Designing a nanobody against a YdhG-like protein

The target is a YdhG-like domain-containing protein from Micrococcales: MSRMGEVDEYVAGLDEPARSAIAAVYRVARATIPDAVEGRGYGMPALRYRDAALLSVMQAKAHLGLYPFSPAVIAALADELAGFDTAKGTIRFTPQHPLPDDLVERLVSLRRDEIDASVGGRR

The starting nanobody is: QWQLVESGGGLVQAGGSLRLSCTASGFTISDYAVGWYRQTAGNEREWVAFIAWDGVTAYADSVKGRFTISRDNAKNTVYLQMNSLKPEDTAVYYCATWELPTGPDTREKVYWGQGTPVTVSS

In silico complex, binder last:
């Protein structure tokens, strides 16, 4: 059996319009952080970077959720996120009201920088 | 400190149902994500279901429509309701949670329960 990555497997199992909406976020994230690999973070299918959870995007019953795994990243982008519900460290969006590509780029870039700072200090 | 204890496993015939429980001590389970995993001999643990701190759930394709994850905050417990069980669902079932990073370390720390065995006979 060939092995699909955890993110690709999750996305392949979704129905439209959720599948395309979530795939679009992951496409931007992978283009922004080409070193990211598929795995799990906090039990969710997620992109990982340098052995830390980078990003997860999941379907809920009434919305889609982006998990940046960082309260600080959400706080840093509060003005840009004003049109989205950001409760409990989750950014909620829908296929009809998607996150702009440049916002996704900024989210993952800030999280990457946070991870890089953490890894650089571990030794 | 942080502990998870699974219960509710057992022997059941195909087509039957079981409800697994994952009870937390040392922390408030609703503040964290909880996942259910299962493992057969000689294989790695396989993800089954997940509930996020905000209540979002997800399921592996092999269990969608048959398994339901839920949470009872008053009992500090997450449940896995398993219906229409098949022999291929036979495994040891584990719950897991992840401590959120709060300092310069950005890696999550995983906590596992001890496991509860489930056998589905044909």
């Amino acid at each position: 059996m060939s092995r699909m990555g955890e993110v690709d497997e999750y996305v392949a199992g979704l129905d439209e319009p959720a599948r395309s909406a979530i795939a679009a976020v992951y496409r931007v994230a992978r283009a922004t952080i080409p070193d990211a690999v598929e795995g799990r973070g906090y039990g969710m299918p997620a992109l990982r970077y340098r052995d830390a959870a980078l990003l997860s995007v999941m379907q809920a019953k009434a919305h889609l959720g982006l998990y940046p795994f960082s309260p600080a990243v959400i706080a840093a982008l509060a003005d840009e996120l004003a049109g989205f519900d950001t409760a409990k460290g989750t950014i909620r969006f829908t296929p009809q009201h998607p996150l702009p590509d440049d916002l996704v780029e900024r989210l993952v870039s800030l999280r990457r920088d946070e991870i890089d700072a953490s890894v650089g200090g571990r030794r | 400190q942080w502990q998870l204890v699974e219960s509710g496993g057992g022997l059941v015939q195909a087509g039957g149902s079981l409800r697994l429980s994952c009870t937390a001590s040392g922390f408030t389970i609703s503040d964290y994500a909880v996942g259910w995993y299962r493992q057969t001999a000689g294989n790695e643990r396989e993800w089954v279901a997940f509930i996020a701190w905000d209540g979002v759930t997800a399921y592996a394709d092999s269990v969608k429509g048959r398994f339901t994850i839920s949470r009872d905050n008053a009992k500090n417990t997450v449940y896995l309701q398993m219906n229409s069980l098949k022999p291929e669902d036979t495994a040891v079932y584990y719950c897991a949670t992840w401590e959120l990073p709060t300092g310069p370390d950005t890696r999550e720390k995983v906590y596992w329960g001890q496991g509860t065995p489930v056998t589905v006979s044909s």

Residues are numbered sequentially along each chain, without an antibody scheme. The site centres on target Y42, G43 and M44. The binder's CDR2 meets this stretch along with target Y10, M58, Y67 and K88, while CDR3 runs from target Y42 past R48 to the helix bearing I115 and S118. All structures and binding effects here are computed predictions, not measurements. Each design is compared with the parent sequence, the best so far.

Binder T106 rests against target I115 and S118, with backbone hydrogen bonds to R111 and S118. What does T106V do to the interaction?

It is predicted to tighten it, and the change enters the parent sequence. Valine keeps the packing and the bond to target S118. Replacing a hydroxyl with a methyl probably suits the nonpolar I115 side chain.

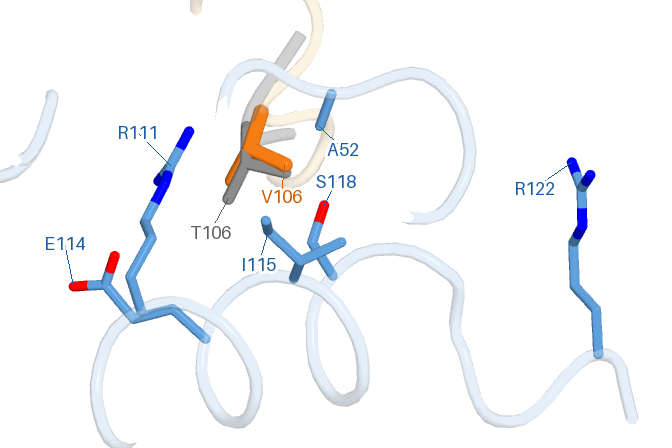
T106V beside target R111, I115 and S118, with the old side chain gray, the new one orange and target residues blue. Here and below, any dashes link polar atoms that lie close in one sampled model; a bond that most other predictions lack is treated as absent in the text.

Binder D54 hydrogen-bonds to target Y67 and T90 and lies against Y67 and K88. Would D54F disrupt binding?

Yes, modelled binding is weaker, so D54 stays. Phenylalanine touches target M44, Y67 and T90, but its ring cannot replace the hydrogen bonds to their side, a likely cost. Binder W53 also loses contact with target Y42.

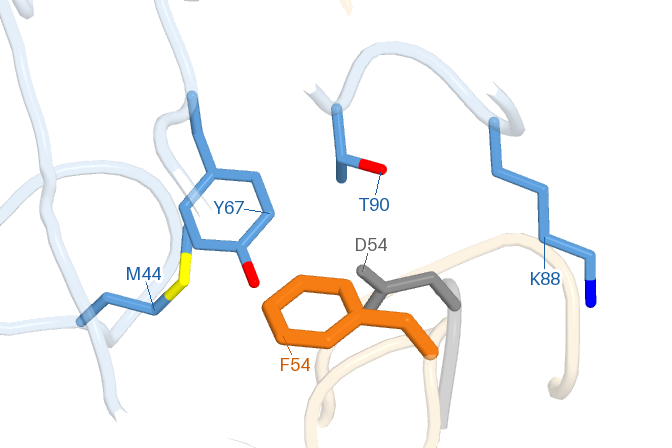
D54F with target M44, Y67, K88 and T90.

Binder V106 sits on target I115 and S118. How would you characterise the impact of V106Y on the bound state?

The computed bound state is destabilised, and valine remains. Tyrosine meets target E114 and S118, giving up I115 and the backbone bond to S118. A compact side chain seems to fit this helix better.

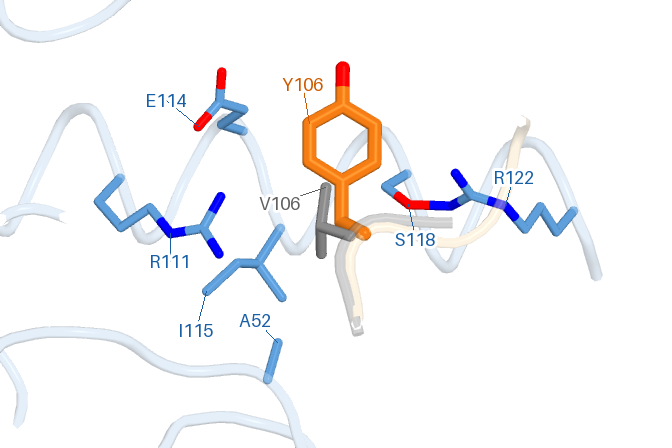
V106Y with target E114, I115 and S118.

Binder W53 contacts target Y42, M44, Y67 and F69 and hydrogen-bonds to the K88 backbone. How does W53Y alter binding?

It erodes predicted binding and is dropped. Tyrosine hydrogen-bonds to target T90 and the backbones of K88 and G89, but leaves the aromatic cluster, while binder F50 loses target M58. The polar gains apparently cannot repay the lost packing.

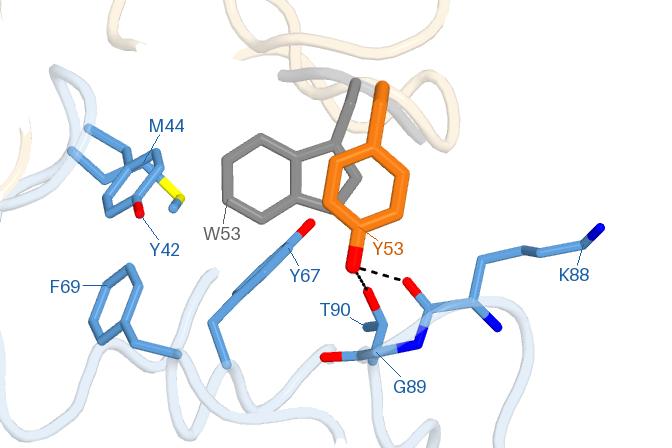
W53Y with target Y42, M44, Y67, F69, K88 and T90.

Binder V56 touches target A60. Is the V56W variant a stronger binder?

No, it is predicted to be far weaker, and V56 stays. Tryptophan reaches target Y10 and M58, but binder F50 loses M58 and binder D54 parts from target Y67. The bulky ring probably displaces its CDR2 neighbours.

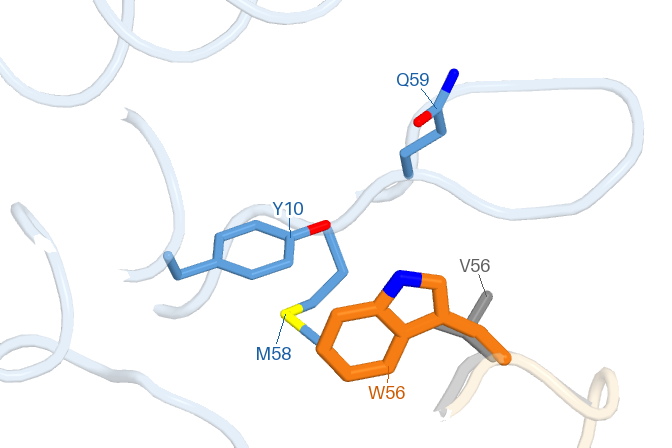
V56W near target Y10, M58 and Q59, with the old binder laid onto the new pose.

Binder E108 forms a salt bridge with target R48 and leans on Y42. What does E108W do to the interaction?

It greatly loosens the modelled interaction and is discarded. Tryptophan cannot be placed reliably, so its contacts are unknown. Loss of the charge pair is a plausible cause.

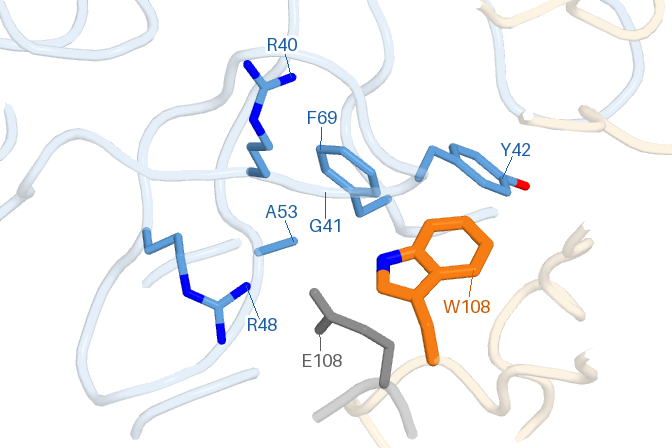
E108W with target R40, Y42 and R48.

Binder L100 lies against target Y42. Would L100G disrupt binding?

Yes, severely in the prediction, so the parent sequence stands. Glycine finds no lasting contact, and the nanobody shifts: binder W53 loses target M44, binder V106 its bond to target S118, and binder R107 its contact with target D51. A side chain here may help hold CDR3 in shape.

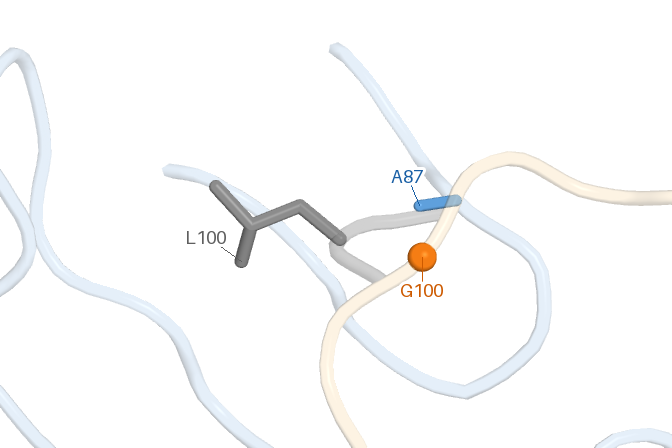
L100G near target A87, with the old binder laid onto the new pose.

Binder A58 only grazes target Y10 and M58. How does A58L affect the bound state?

The computed bound state is stabilised, and L58 joins the parent sequence. Leucine nestles against target Y10, P45 and M58, probably filling hydrophobic space that alanine leaves open. This seems to outweigh losing binder F50's contact with target M58 and binder V106's bond to target S118.

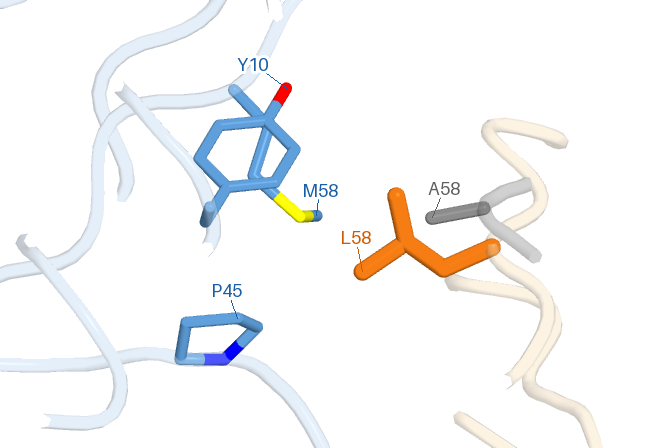
A58L with target Y10, P45 and M58.

Binder L100 now touches target Y42 and P71. What does L100F do to binding?

It leaves predicted binding about as it is, and leucine is retained. Phenylalanine keeps target Y42 but not P71, suggesting that either large nonpolar side chain serves similarly.

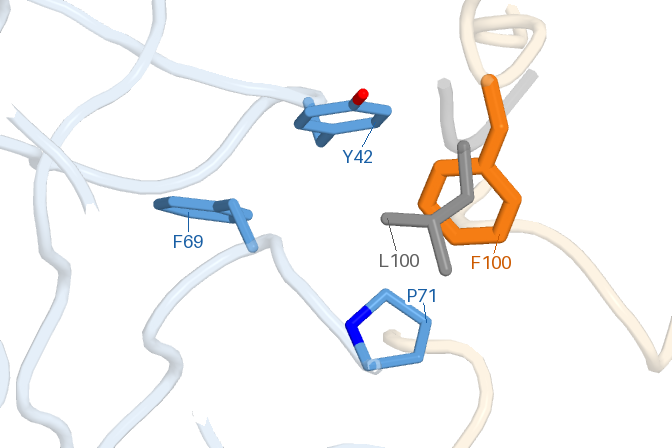
L100F with target Y42, F69 and P71.

Binder F50 covers target G43 and M44. Does the F50R variant bind more strongly?

No, it is expected to bind far more weakly, and F50 stays. Arginine touches the same residues, though binder V56 loses target M58. The contacts explain little, but burying a charge against methionine may be costly.

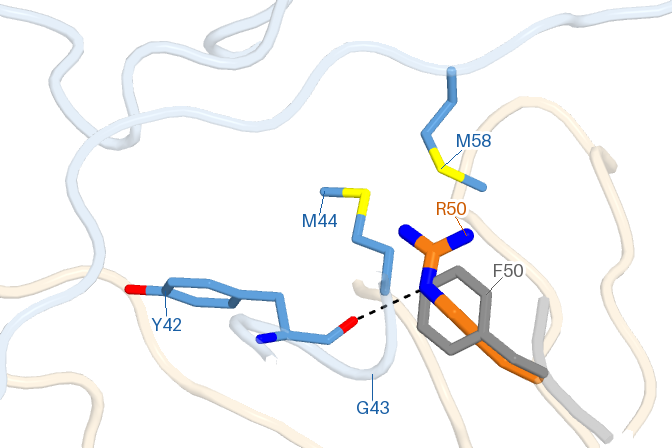
F50R with target G43, M44 and M58.

Binder L100 still rests on target Y42 and P71. What does L100R do to the interaction?

It tightens the predicted interaction and is carried into the parent sequence. Arginine lies against target K88 instead. Both are positively charged, so this contact does not readily explain the gain, although their long aliphatic portions may pack together.

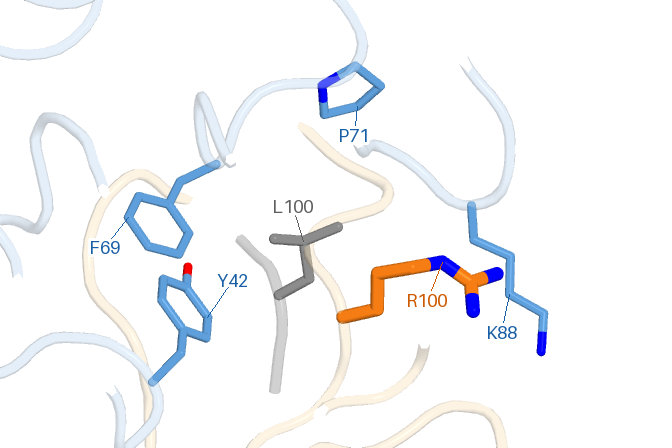
L100R with target Y42, P71 and K88.

Binder W53 spans target Y42, M44, Y67, F69 and K88, bonding to the K88 backbone. Would W53L disrupt binding?

Yes, computed binding falls sharply, and tryptophan stays. Leucine holds no consistent contact, and binder D54 and V56 lose target Y67 and M58 respectively, although binder P104 gains a backbone bond to target S118. Together with W53Y, this suggests that the site needs tryptophan's broad ring.

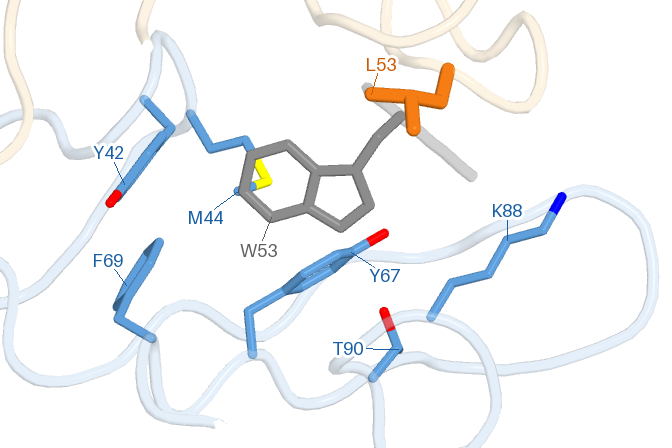
W53L with target Y42, M44, Y67, F69 and K88.

Binder P101 sits against target Y42 and F69. How would you characterise the bound state after P101E?

It is strongly destabilised in the model, so proline remains. Glutamate settles on no target residue, and binder W53 also loses target Y42 and F69. Proline likely supplies both a nonpolar surface and a rigid backbone.

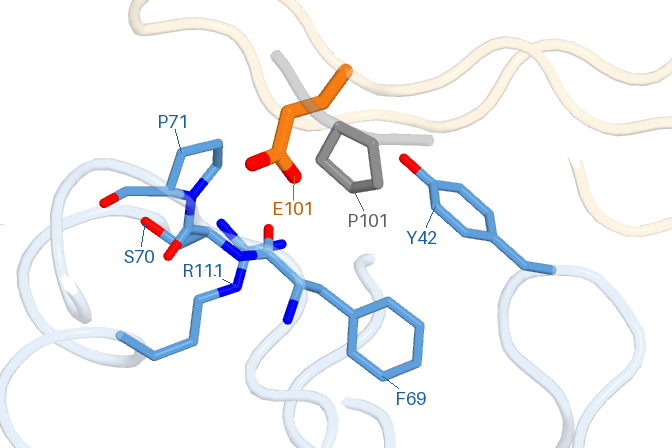
P101E with target Y42, F69 and P71.

Binder R100 contacts target K88. How does R100N alter binding?

It erodes predicted binding greatly, and arginine is kept. Asparagine merely brushes target Y42. Despite new hydrogen bonds from binder P104 and E108, binder P101 loses target F69 and binder R107 loses its bonds to target R50 and D51. Like glycine, asparagine may be too small to support CDR3 as leucine, phenylalanine and arginine do.

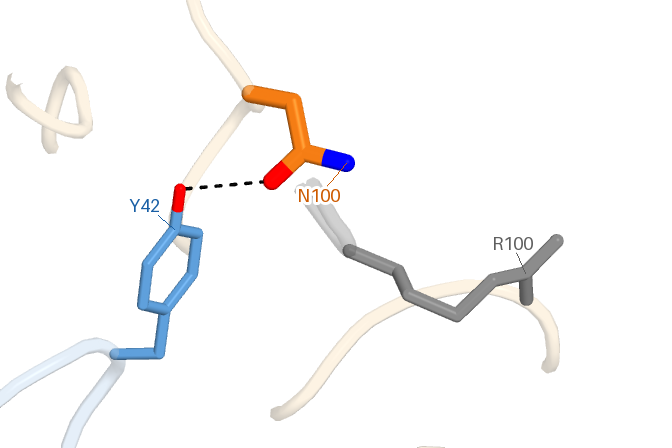
R100N near target Y42, with the old binder laid onto the new pose.

Binder R107 hydrogen-bonds to the backbones of target R50 and D51 and touches A52. Is the R107G variant a stronger binder?

No, its modelled binding is much weaker, and R107 stays. Glycine only skims target Y42. Binder W53 loses target Y42 and F69, and binder V106 loses a backbone bond to target R111. Arginine probably anchors the loop, which glycine leaves more flexible.

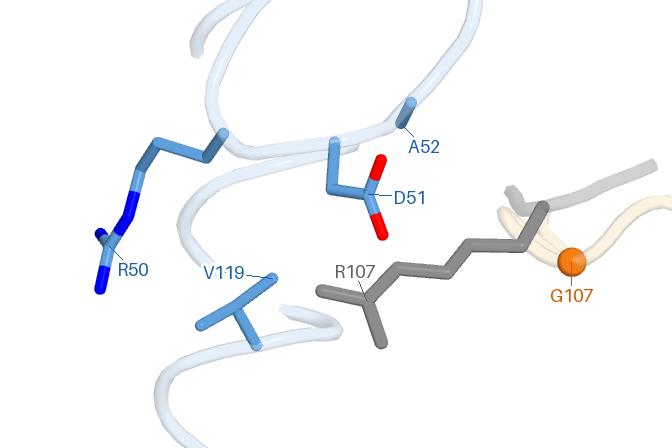
R107G with target R50, D51, A52 and V119.

Binder T102 scarcely reaches target P71. What does T102Y do to the interaction?

It is predicted to loosen it greatly, so the change is dropped. Tyrosine makes fuller contact with target P71, but binder W53 loses target Y42 and binder R107 its bonds to target R50 and D51. Accommodating the ring may pull established contacts apart.

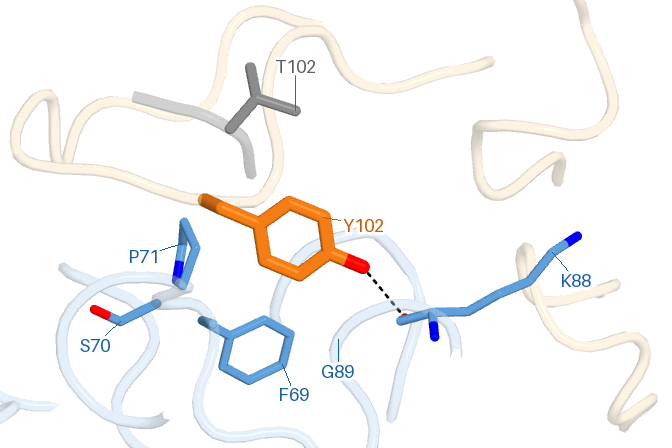
T102Y near target F69, P71 and K88, with the old binder laid onto the new pose.

The best design is A58L/L100R/T106V, predicted to bind far better than the start, with a confidently modelled interface: QWQLVESGGGLVQAGGSLRLSCTASGFTISDYAVGWYRQTAGNEREWVAFIAWDGVTLYADSVKGRFTISRDNAKNTVYLQMNSLKPEDTAVYYCATWERPTGPDVREKVYWGQGTPVTVSS

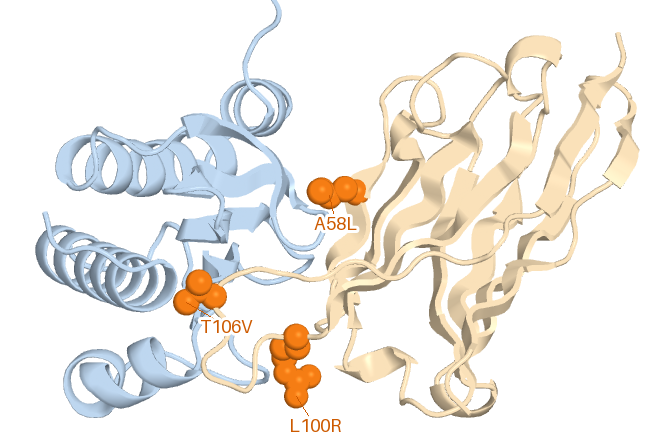
The final complex, with the target pale blue, the binder pale orange and the A58L/L100R/T106V side chains as orange spheres.

The predictions favour a binder that surrounds target Y42, G43 and M44 with rings: F50, tryptophan at 53 and proline at 101, alongside the untested W98. They favour polar anchors around this core, with binder D54 at target Y67, binder R107 at the target R50 and D51 backbones, and binder E108 at target R48. Moderate nonpolar side chains suit the flanks, with leucine at binder 58 and valine at 56 and 106. Binder position 100 appears to need a sizeable side chain, arginine being the best tried.

The predictions argue against large aromatics at binder 54, 56, 102, 106 and 108, the charges tried at 50 and 101, and smaller residues at 53, 100 and 107. A new local contact is often a poor trade when it unsettles the core or its anchors.